# Nanobody mutations against a DUF2508 domain

A glutamate on the target's helical surface stands out: it pairs with two lysines of the starting nanobody, beside a largely nonpolar patch. The target is a DUF2508 domain-containing protein, possibly just one domain of it, from an unclassified Candidatus Epulonipiscium.

Target sequence: MFLDIFKRRKEKKQSIEAQILSEEVSKVQEKLAATLCQFEDTTDHELLDYYTYYYKANEIRHTYLMRKLKEVYYK

Starting nanobody (VHH): QLQLVESGGGLVQAGGSMRLSCAASRNIDNTLMGWHRQAPGKQRELVAKIFFGNITYADSVKGRFTISRDNTKNTVYLQMNSLKVEDTAVYYCAALVTPDMRKYWGQGTQVTVSS

Predicted starting complex, target first:
């Protein structure tokens, strides 16, 4: 009984944390996809540079979030 | 340098199905992959593109075509169902490699839909 209660609490916390991180990952992936679409639709070299740097910045955030999601499953 | 090799094209009757494959020479996990087509006398047009779970289809193929990928095989697929004569074109695989934003194309594969 007591072990089952602690196990259920830990599993619920991991599920909630993983859900939040998964939603953040999905939002970043949508942003990356939209940025690539804008890059493909643009001919202005200043905007192409902007989208390239914007993509690179959000790619770092994507990598960070993926690492945090992985850590939830190995805690 | 990225090489793209298409396969699966050919002759098919209207209403039939066909699956195209595009094998990439390296990892495509962070790559925007797509299929384009060019019919005789027409400009090349987007058919479908995929980046992670984000997929875009041309209106003319929605509900009939499905793009997918297998990152373990570095391969992108285009499942084409309910084919029409107007789907006749050369189909090209394309990759926009990130973060350097360089675009690569395959050699194209002919799809011919007969009535």
């Amino acid at each position: 009984m007591f072990l089952d209660i602690f196990k259920r609490r830990k599993e619920k916390k991991q599920s909630i944390e993983a859900q939040i991180l998964s939603e953040e990952v999905s939002k970043v992936q949508e942003k990356l996809a939209a940025t690539l679409c804008q890059f493909e639709d643009t001919t202005d070299h200043e905007l192409l540079d902007y989208y390239t740097y914007y993509y690179k910045a959000n790619e770092i955030r994507h990598t960070y979030l993926m690492r945090k999601l992985k850590e939830v499953y190995y805690k | 340098q990225l090489q793209l090799v298409e396969s699966g094209g050919g002759l098919v009757q209207a209403g039939g199905s066909m699956r195209l494959s595009c094998a990439a020479s390296r990892n495509i996990d962070n790559t925007l992959m797509g299929w384009h087509r060019q019919a005789p006398g027409k400009q090349r047009e987007l058919v479908a593109k995929i980046f992670f779970g984000n997929i875009t289809y041309a209106d003319s193929v929605k509900g009939r075509f499905t793009i997918s990928r297998d990152n373990t095989k570095n391969t992108v697929y285009l499942q084409m169902n309910s084919l029409k004569v107007e789907d006749t074109a050369v189909y090209y695989c394309a990759a926009l490699v990130t973060p350097d934003m360089r675009k690569y194309w395959g050699q194209g594969t002919q799809v011919t839909v007969s009535s």

Numbering runs sequentially along each chain, without an antibody scheme. The glutamate is target E40, and the patch includes target L32, A33, L36, F39 and Y55. Every structure and binding effect here is computed rather than measured. Each variant is built on and compared with the baseline, the best design so far.

## F51->L + F52->Y + G53->S

In the binder's CDR2, F51 lies against target L32, A33, L36 and Y55, F52 meets target Q29 and H62, and G53 has no lasting contact. The variant's predicted affinity is higher than the starting design's, and it becomes the baseline.

L51 touches only A33, Y52 adds target L32 to that position's partners, and S53 stays free. Binder K49 gains target C37, while binder P99 leaves target K56. The mutations' individual contributions are unresolved.

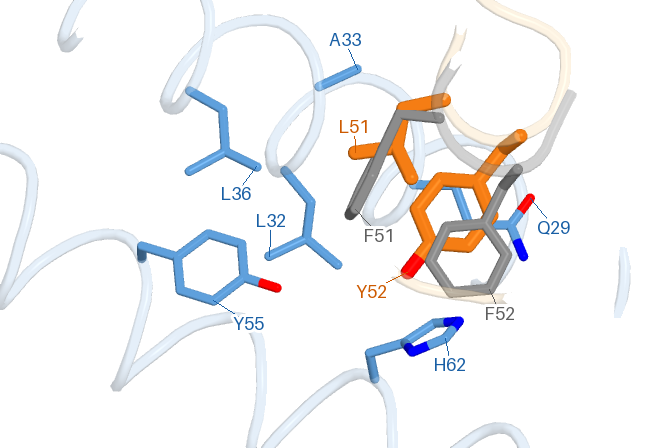
F51->L + F52->Y, with old side chains gray, new ones orange, and target Q29, L32, A33, L36, Y55 and H62 blue. Each close-up shows one of several predicted models, with close polar atoms joined by dashes; the text follows the consensus of the predictions, so the two can differ.

## K103->L

Binder K103, in CDR3, forms a salt bridge with target E40. Scoring K103->L suggests much poorer binding, and lysine stays. The variant cannot be placed reliably on the target, plausibly because leucine has no charge to offer E40.

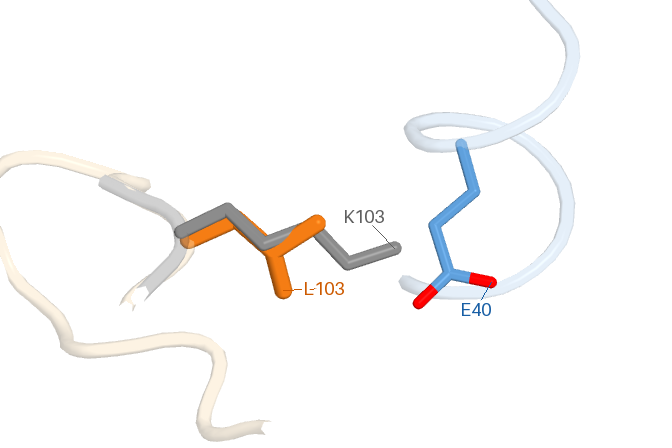
K103->L beside target E40.

## Y52->F + K103->R

Binder Y52 rests on target Q29, L32 and H62, while K103 pairs with target E40. With both mutations, the binder's modelled hold loosens, and neither is kept.

The new residues retain those contacts, and binder T98 gains a hydrogen bond to target E59. However, binder K49, L96 and T98 lose their packing against target C37, E40 and L36, respectively. The missing hydroxyl, the bulkier cation or both could be responsible.

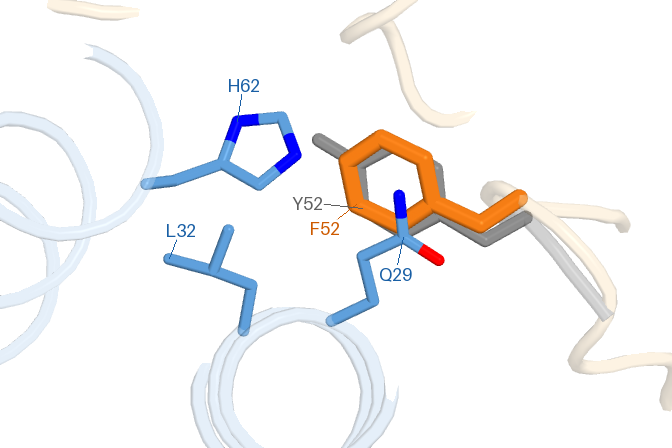
Y52->F among target Q29, L32 and H62.

## L32->W

The binder's own L32, in CDR1, touches target L36. The tryptophan variant's computed affinity is lower than the baseline's, so it is set aside.

W32 still meets L36, binder L51 reaches target L32, and binder T98 packs against and hydrogen-bonds to target E59. The same three packing contacts vanish as in the preceding variant. The large ring may shift the fit without enough compensation.

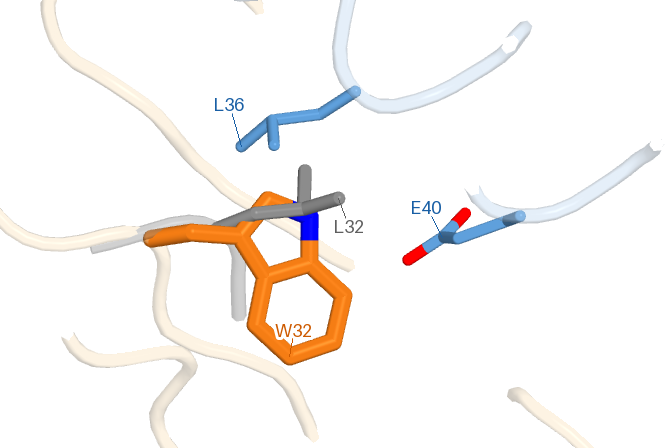
L32->W near target L36 and E40.

## L51->V

Binder L51 sits against target A33. Scoring the valine variant suggests far weaker binding, and leucine remains.

V51 keeps A33 and binder L32 gains target E40, but binder Y52 loses target H62. A shorter side chain that branches close to the backbone may change how CDR2 seats.

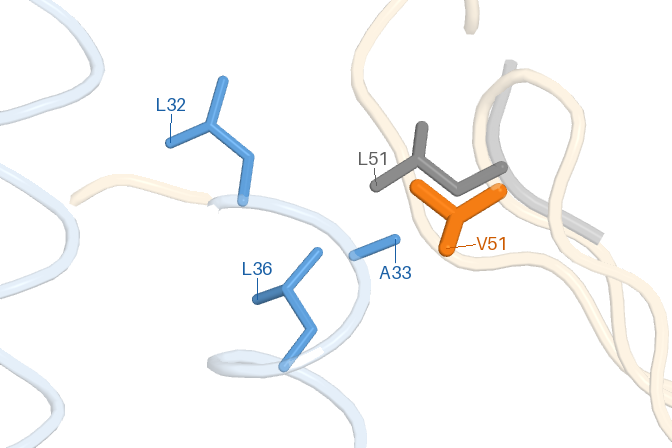
L51->V facing target L32, A33 and L36.

## Y52->R

The ring of binder Y52 contacts target Q29, L32 and H62. With arginine there, the predicted hold loosens sharply, and the baseline stands. No dependable binding arrangement emerges. A flexible, charged chain is probably a poor substitute for aromatic packing.

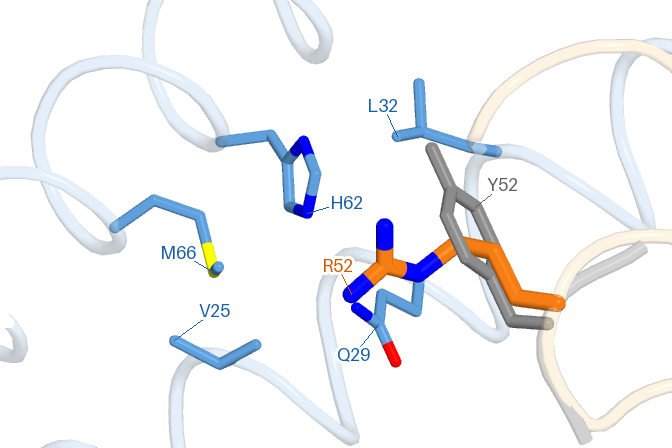
Y52->R laid onto the baseline's pose, with target V25, Q29, L32, H62 and M66.

## Y52->Q + N54->K

In CDR2, Y52 spans target Q29, L32 and H62, and N54 touches target A33. Predicted affinity falls far below the baseline's, and both mutations are dropped. The variant's placement is uncertain. Losing the ring may hurt, as may putting a charge beside the nonpolar A33.

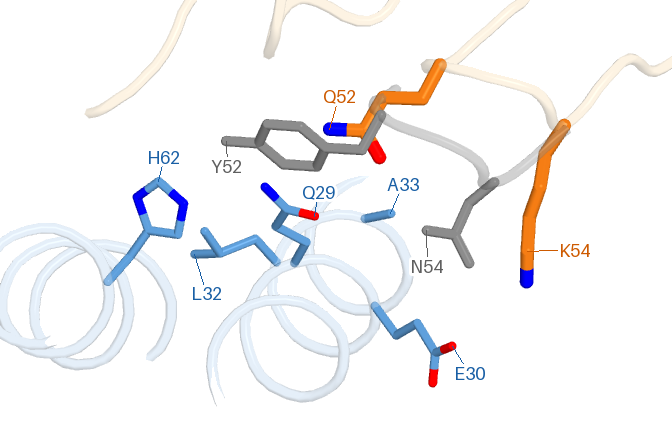
Y52->Q + N54->K with target Q29, E30, L32, A33 and H62.

## Y52->S

This mutation replaces the binder ring that lies on target Q29, L32 and H62. The calculation points to much poorer binding, so tyrosine stays. No trustworthy complex is obtained. Serine keeps a hydroxyl, which suggests that this group is insufficient without the ring's surface and reach.

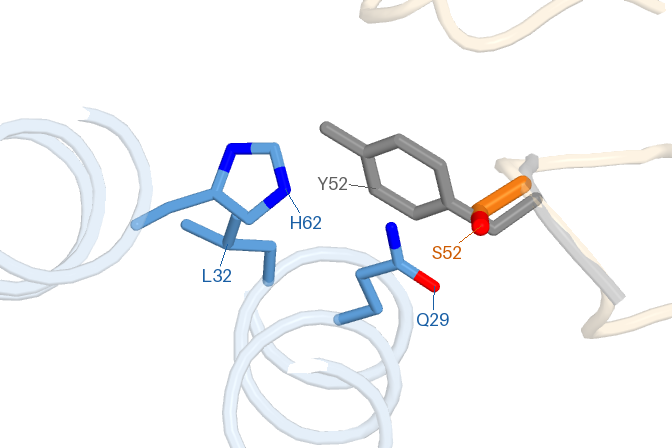
Y52->S superimposed on the baseline's pose, near target Q29, L32 and H62.

## L32->R + M101->F

Binder L32 touches target L36, and M101 in CDR3 nestles among target L36, F39, T52 and Y55. With this pair, the modelled hold tightens, and both mutations enter the baseline.

R32 keeps L36 and adds a salt bridge to target E40, while F101 retains methionine's partners. Binder L51 gains target L32, and binder T98 hydrogen-bonds to target E59. The three packing contacts lost with L32->W disappear here too, so their loss alone does not decide an outcome. The added charge pair is a plausible benefit, though this variant does not isolate it.

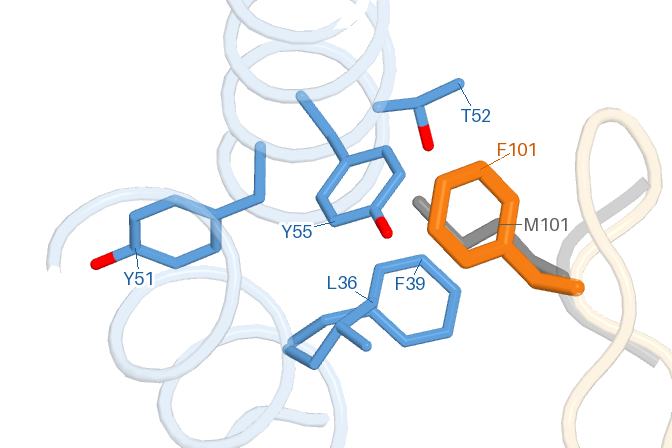
M101->F among target L36, F39, Y51, T52 and Y55.

## L51->T + T98->A + F101->Y

Binder L51 contacts target L32 and A33, T98 engages target Y55 and E59, and F101 lies among target L36, F39, T52 and Y55. The variant's expected affinity is far lower, and the baseline is unchanged.

Its contacts cannot be assigned with confidence. Two mutations bring hydroxyls to largely nonpolar surfaces and the third removes a hydrogen-bonding group, so any could contribute.

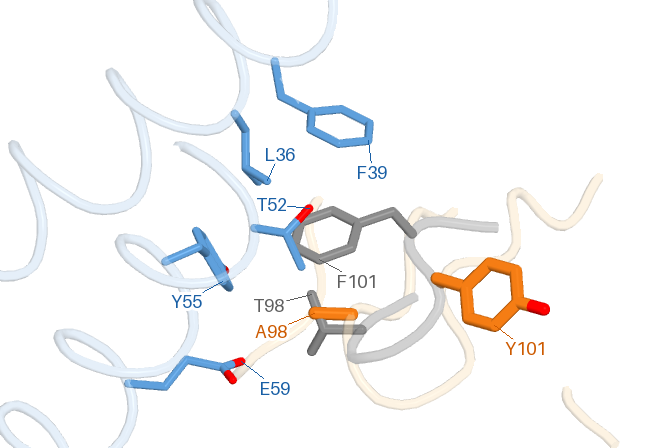
F101->Y + T98->A laid onto the baseline's pose, with target L36, F39, T52, Y55 and E59.

## N54->V

Binder N54 rests against target A33. Scoring N54->V suggests better binding, and valine is carried forward.

V54 covers target Q29, E30 and A33, and neighbouring S53 now hydrogen-bonds to Q29 through both backbone and side chain. Binder K49 loses its salt bridge to target E40, and T98 its bond to target E59. A closer CDR2 fit appears to outweigh those losses.

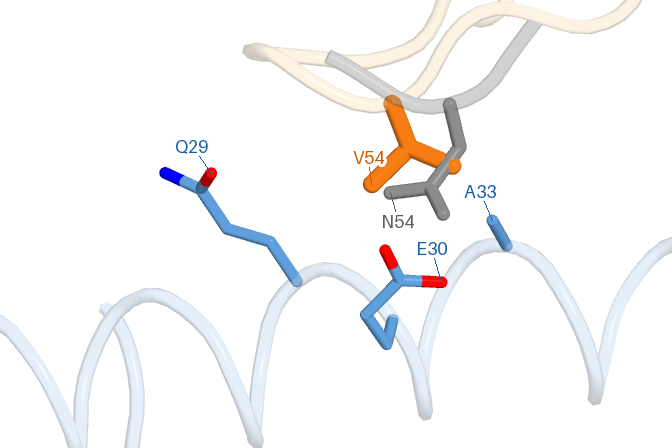
N54->V against target Q29, E30 and A33.

## N30->Y + R32->K

In CDR1, N30 only grazes target Y55 and E59, while R32 touches target L36 and pairs with E40. With these mutations, the computed hold loosens greatly, and neither is adopted.

The model settles on no reliable pose. Lysine may not reproduce arginine's reach and bonding geometry, or tyrosine may crowd the edge of the interface.

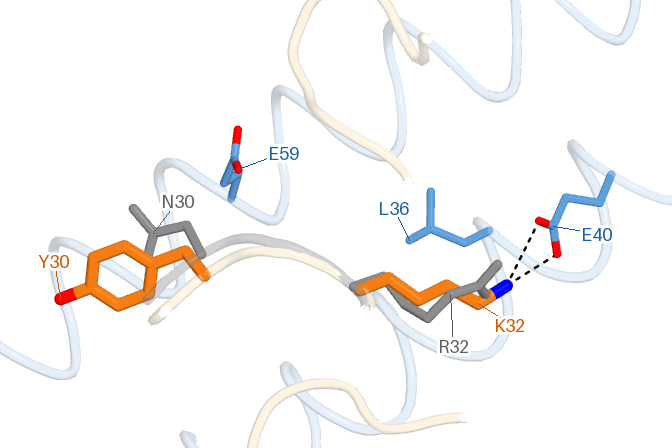
N30->Y + R32->K near target L36, E40 and E59.

## P99->E

Binder P99, in CDR3, makes marginal contact with target T52. The glutamate variant's predicted affinity is higher, making it the baseline.

E99 has no persistent partner, but binder T98 regains target L36 and F101 adds target K56. The effect may be indirect, with removal of proline's backbone constraint letting the loop settle.

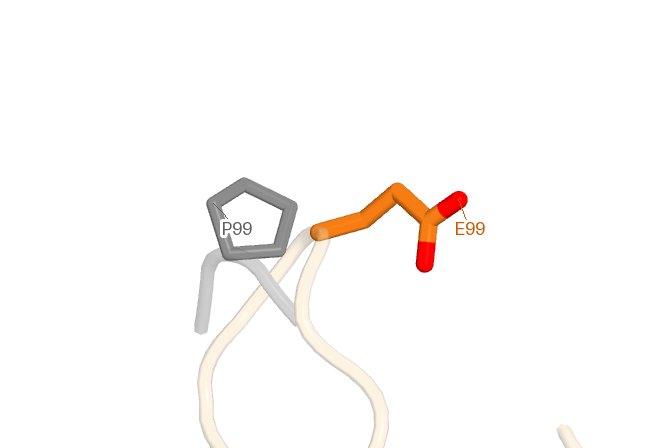
P99->E, with no target residue close enough to be drawn.

## S53->A

Binder S53 makes backbone and side-chain hydrogen bonds with target Q29. Scoring the alanine variant suggests essentially unchanged binding, and the baseline keeps serine. A53 preserves the backbone bond, so the hydroxyl seems to add little.

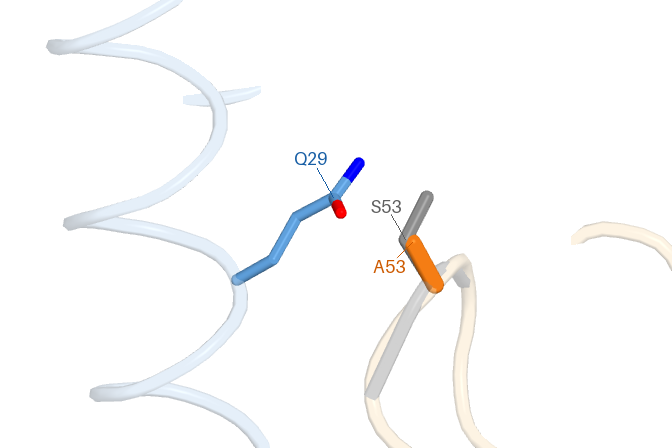
S53->A beside target Q29.

## F101->M

Binder F101 contacts target L36, F39, T52, Y55 and K56. With methionine restored, the predicted hold is about the same, and phenylalanine stays.

M101 touches only F39 and T52, yet either hydrophobic side chain appears adequate. This hints that R32 supplies the gain from L32->R + M101->F, although the surrounding sequence now differs.

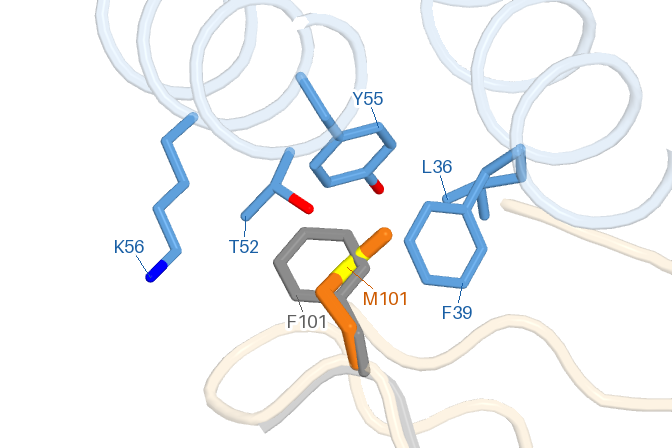
F101->M among target L36, F39, T52, Y55 and K56.

## R32->K + L51->R

Binder R32 engages target L36 and E40, and L51 lies on target L32 and A33. The variant's computed affinity is far below the baseline's, so it is set aside.

No convincing pose is found. Arginine at 51 would probably bury a charge against nonpolar residues. R32->K appears in two strongly disfavored variants but never alone, leaving its own cost unknown.

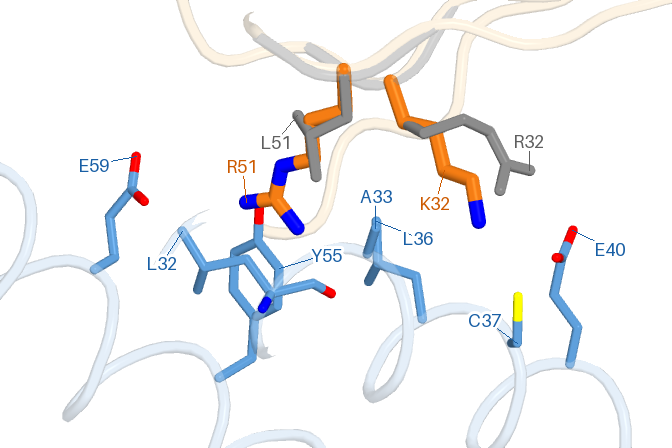
R32->K + L51->R laid onto the baseline's pose, with target residues including L32, A33, L36 and E40.

## The resulting design

The best design carries L32->R + F51->L + F52->Y + G53->S + N54->V + P99->E + M101->F. It is predicted to bind far better than the start, with a confidently modelled interface.

Final sequence: QLQLVESGGGLVQAGGSMRLSCAASRNIDNTRMGWHRQAPGKQRELVAKILYSVITYADSVKGRFTISRDNTKNTVYLQMNSLKVEDTAVYYCAALVTEDFRKYWGQGTQVTVSS

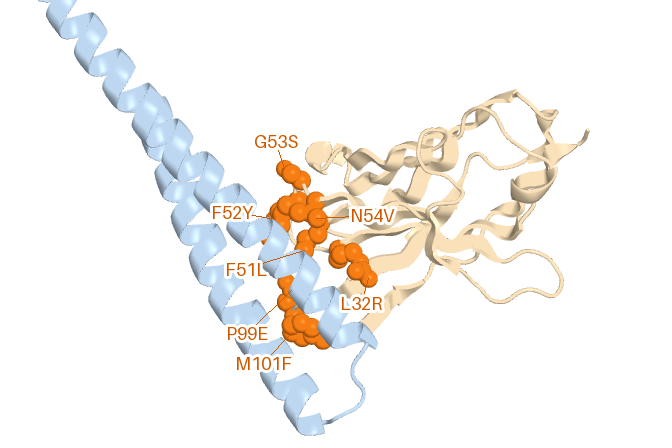
The final complex, with the target pale blue, the binder pale orange and side chains that differ from the start as orange spheres.

## What the target wants from a binder

The predictions favor positive charge around target E40, supplied by arginine at binder position 32 and lysine at 103. Beside it, they favor nonpolar packing: binder L51 on target L32 and A33, and binder V54 along target Q29, E30 and A33. Binder position 52 appears to need an aromatic ring, probably best tyrosine, which in the final model packs against target Q29, L32 and H62 and hydrogen-bonds to E59.

In CDR3, L96 and T98 cover target L36, and either phenylalanine or methionine at 101 suits target F39 and T52. Glutamate is favored over proline at binder position 99, while CDR2 position 53 accepts serine or alanine.

The predictions argue against leucine at binder position 103, tryptophan at 32, valine at 51, and arginine or serine at 52. Polar or charged side chains at 51 also look unfavorable, though that evidence comes only from combined mutations.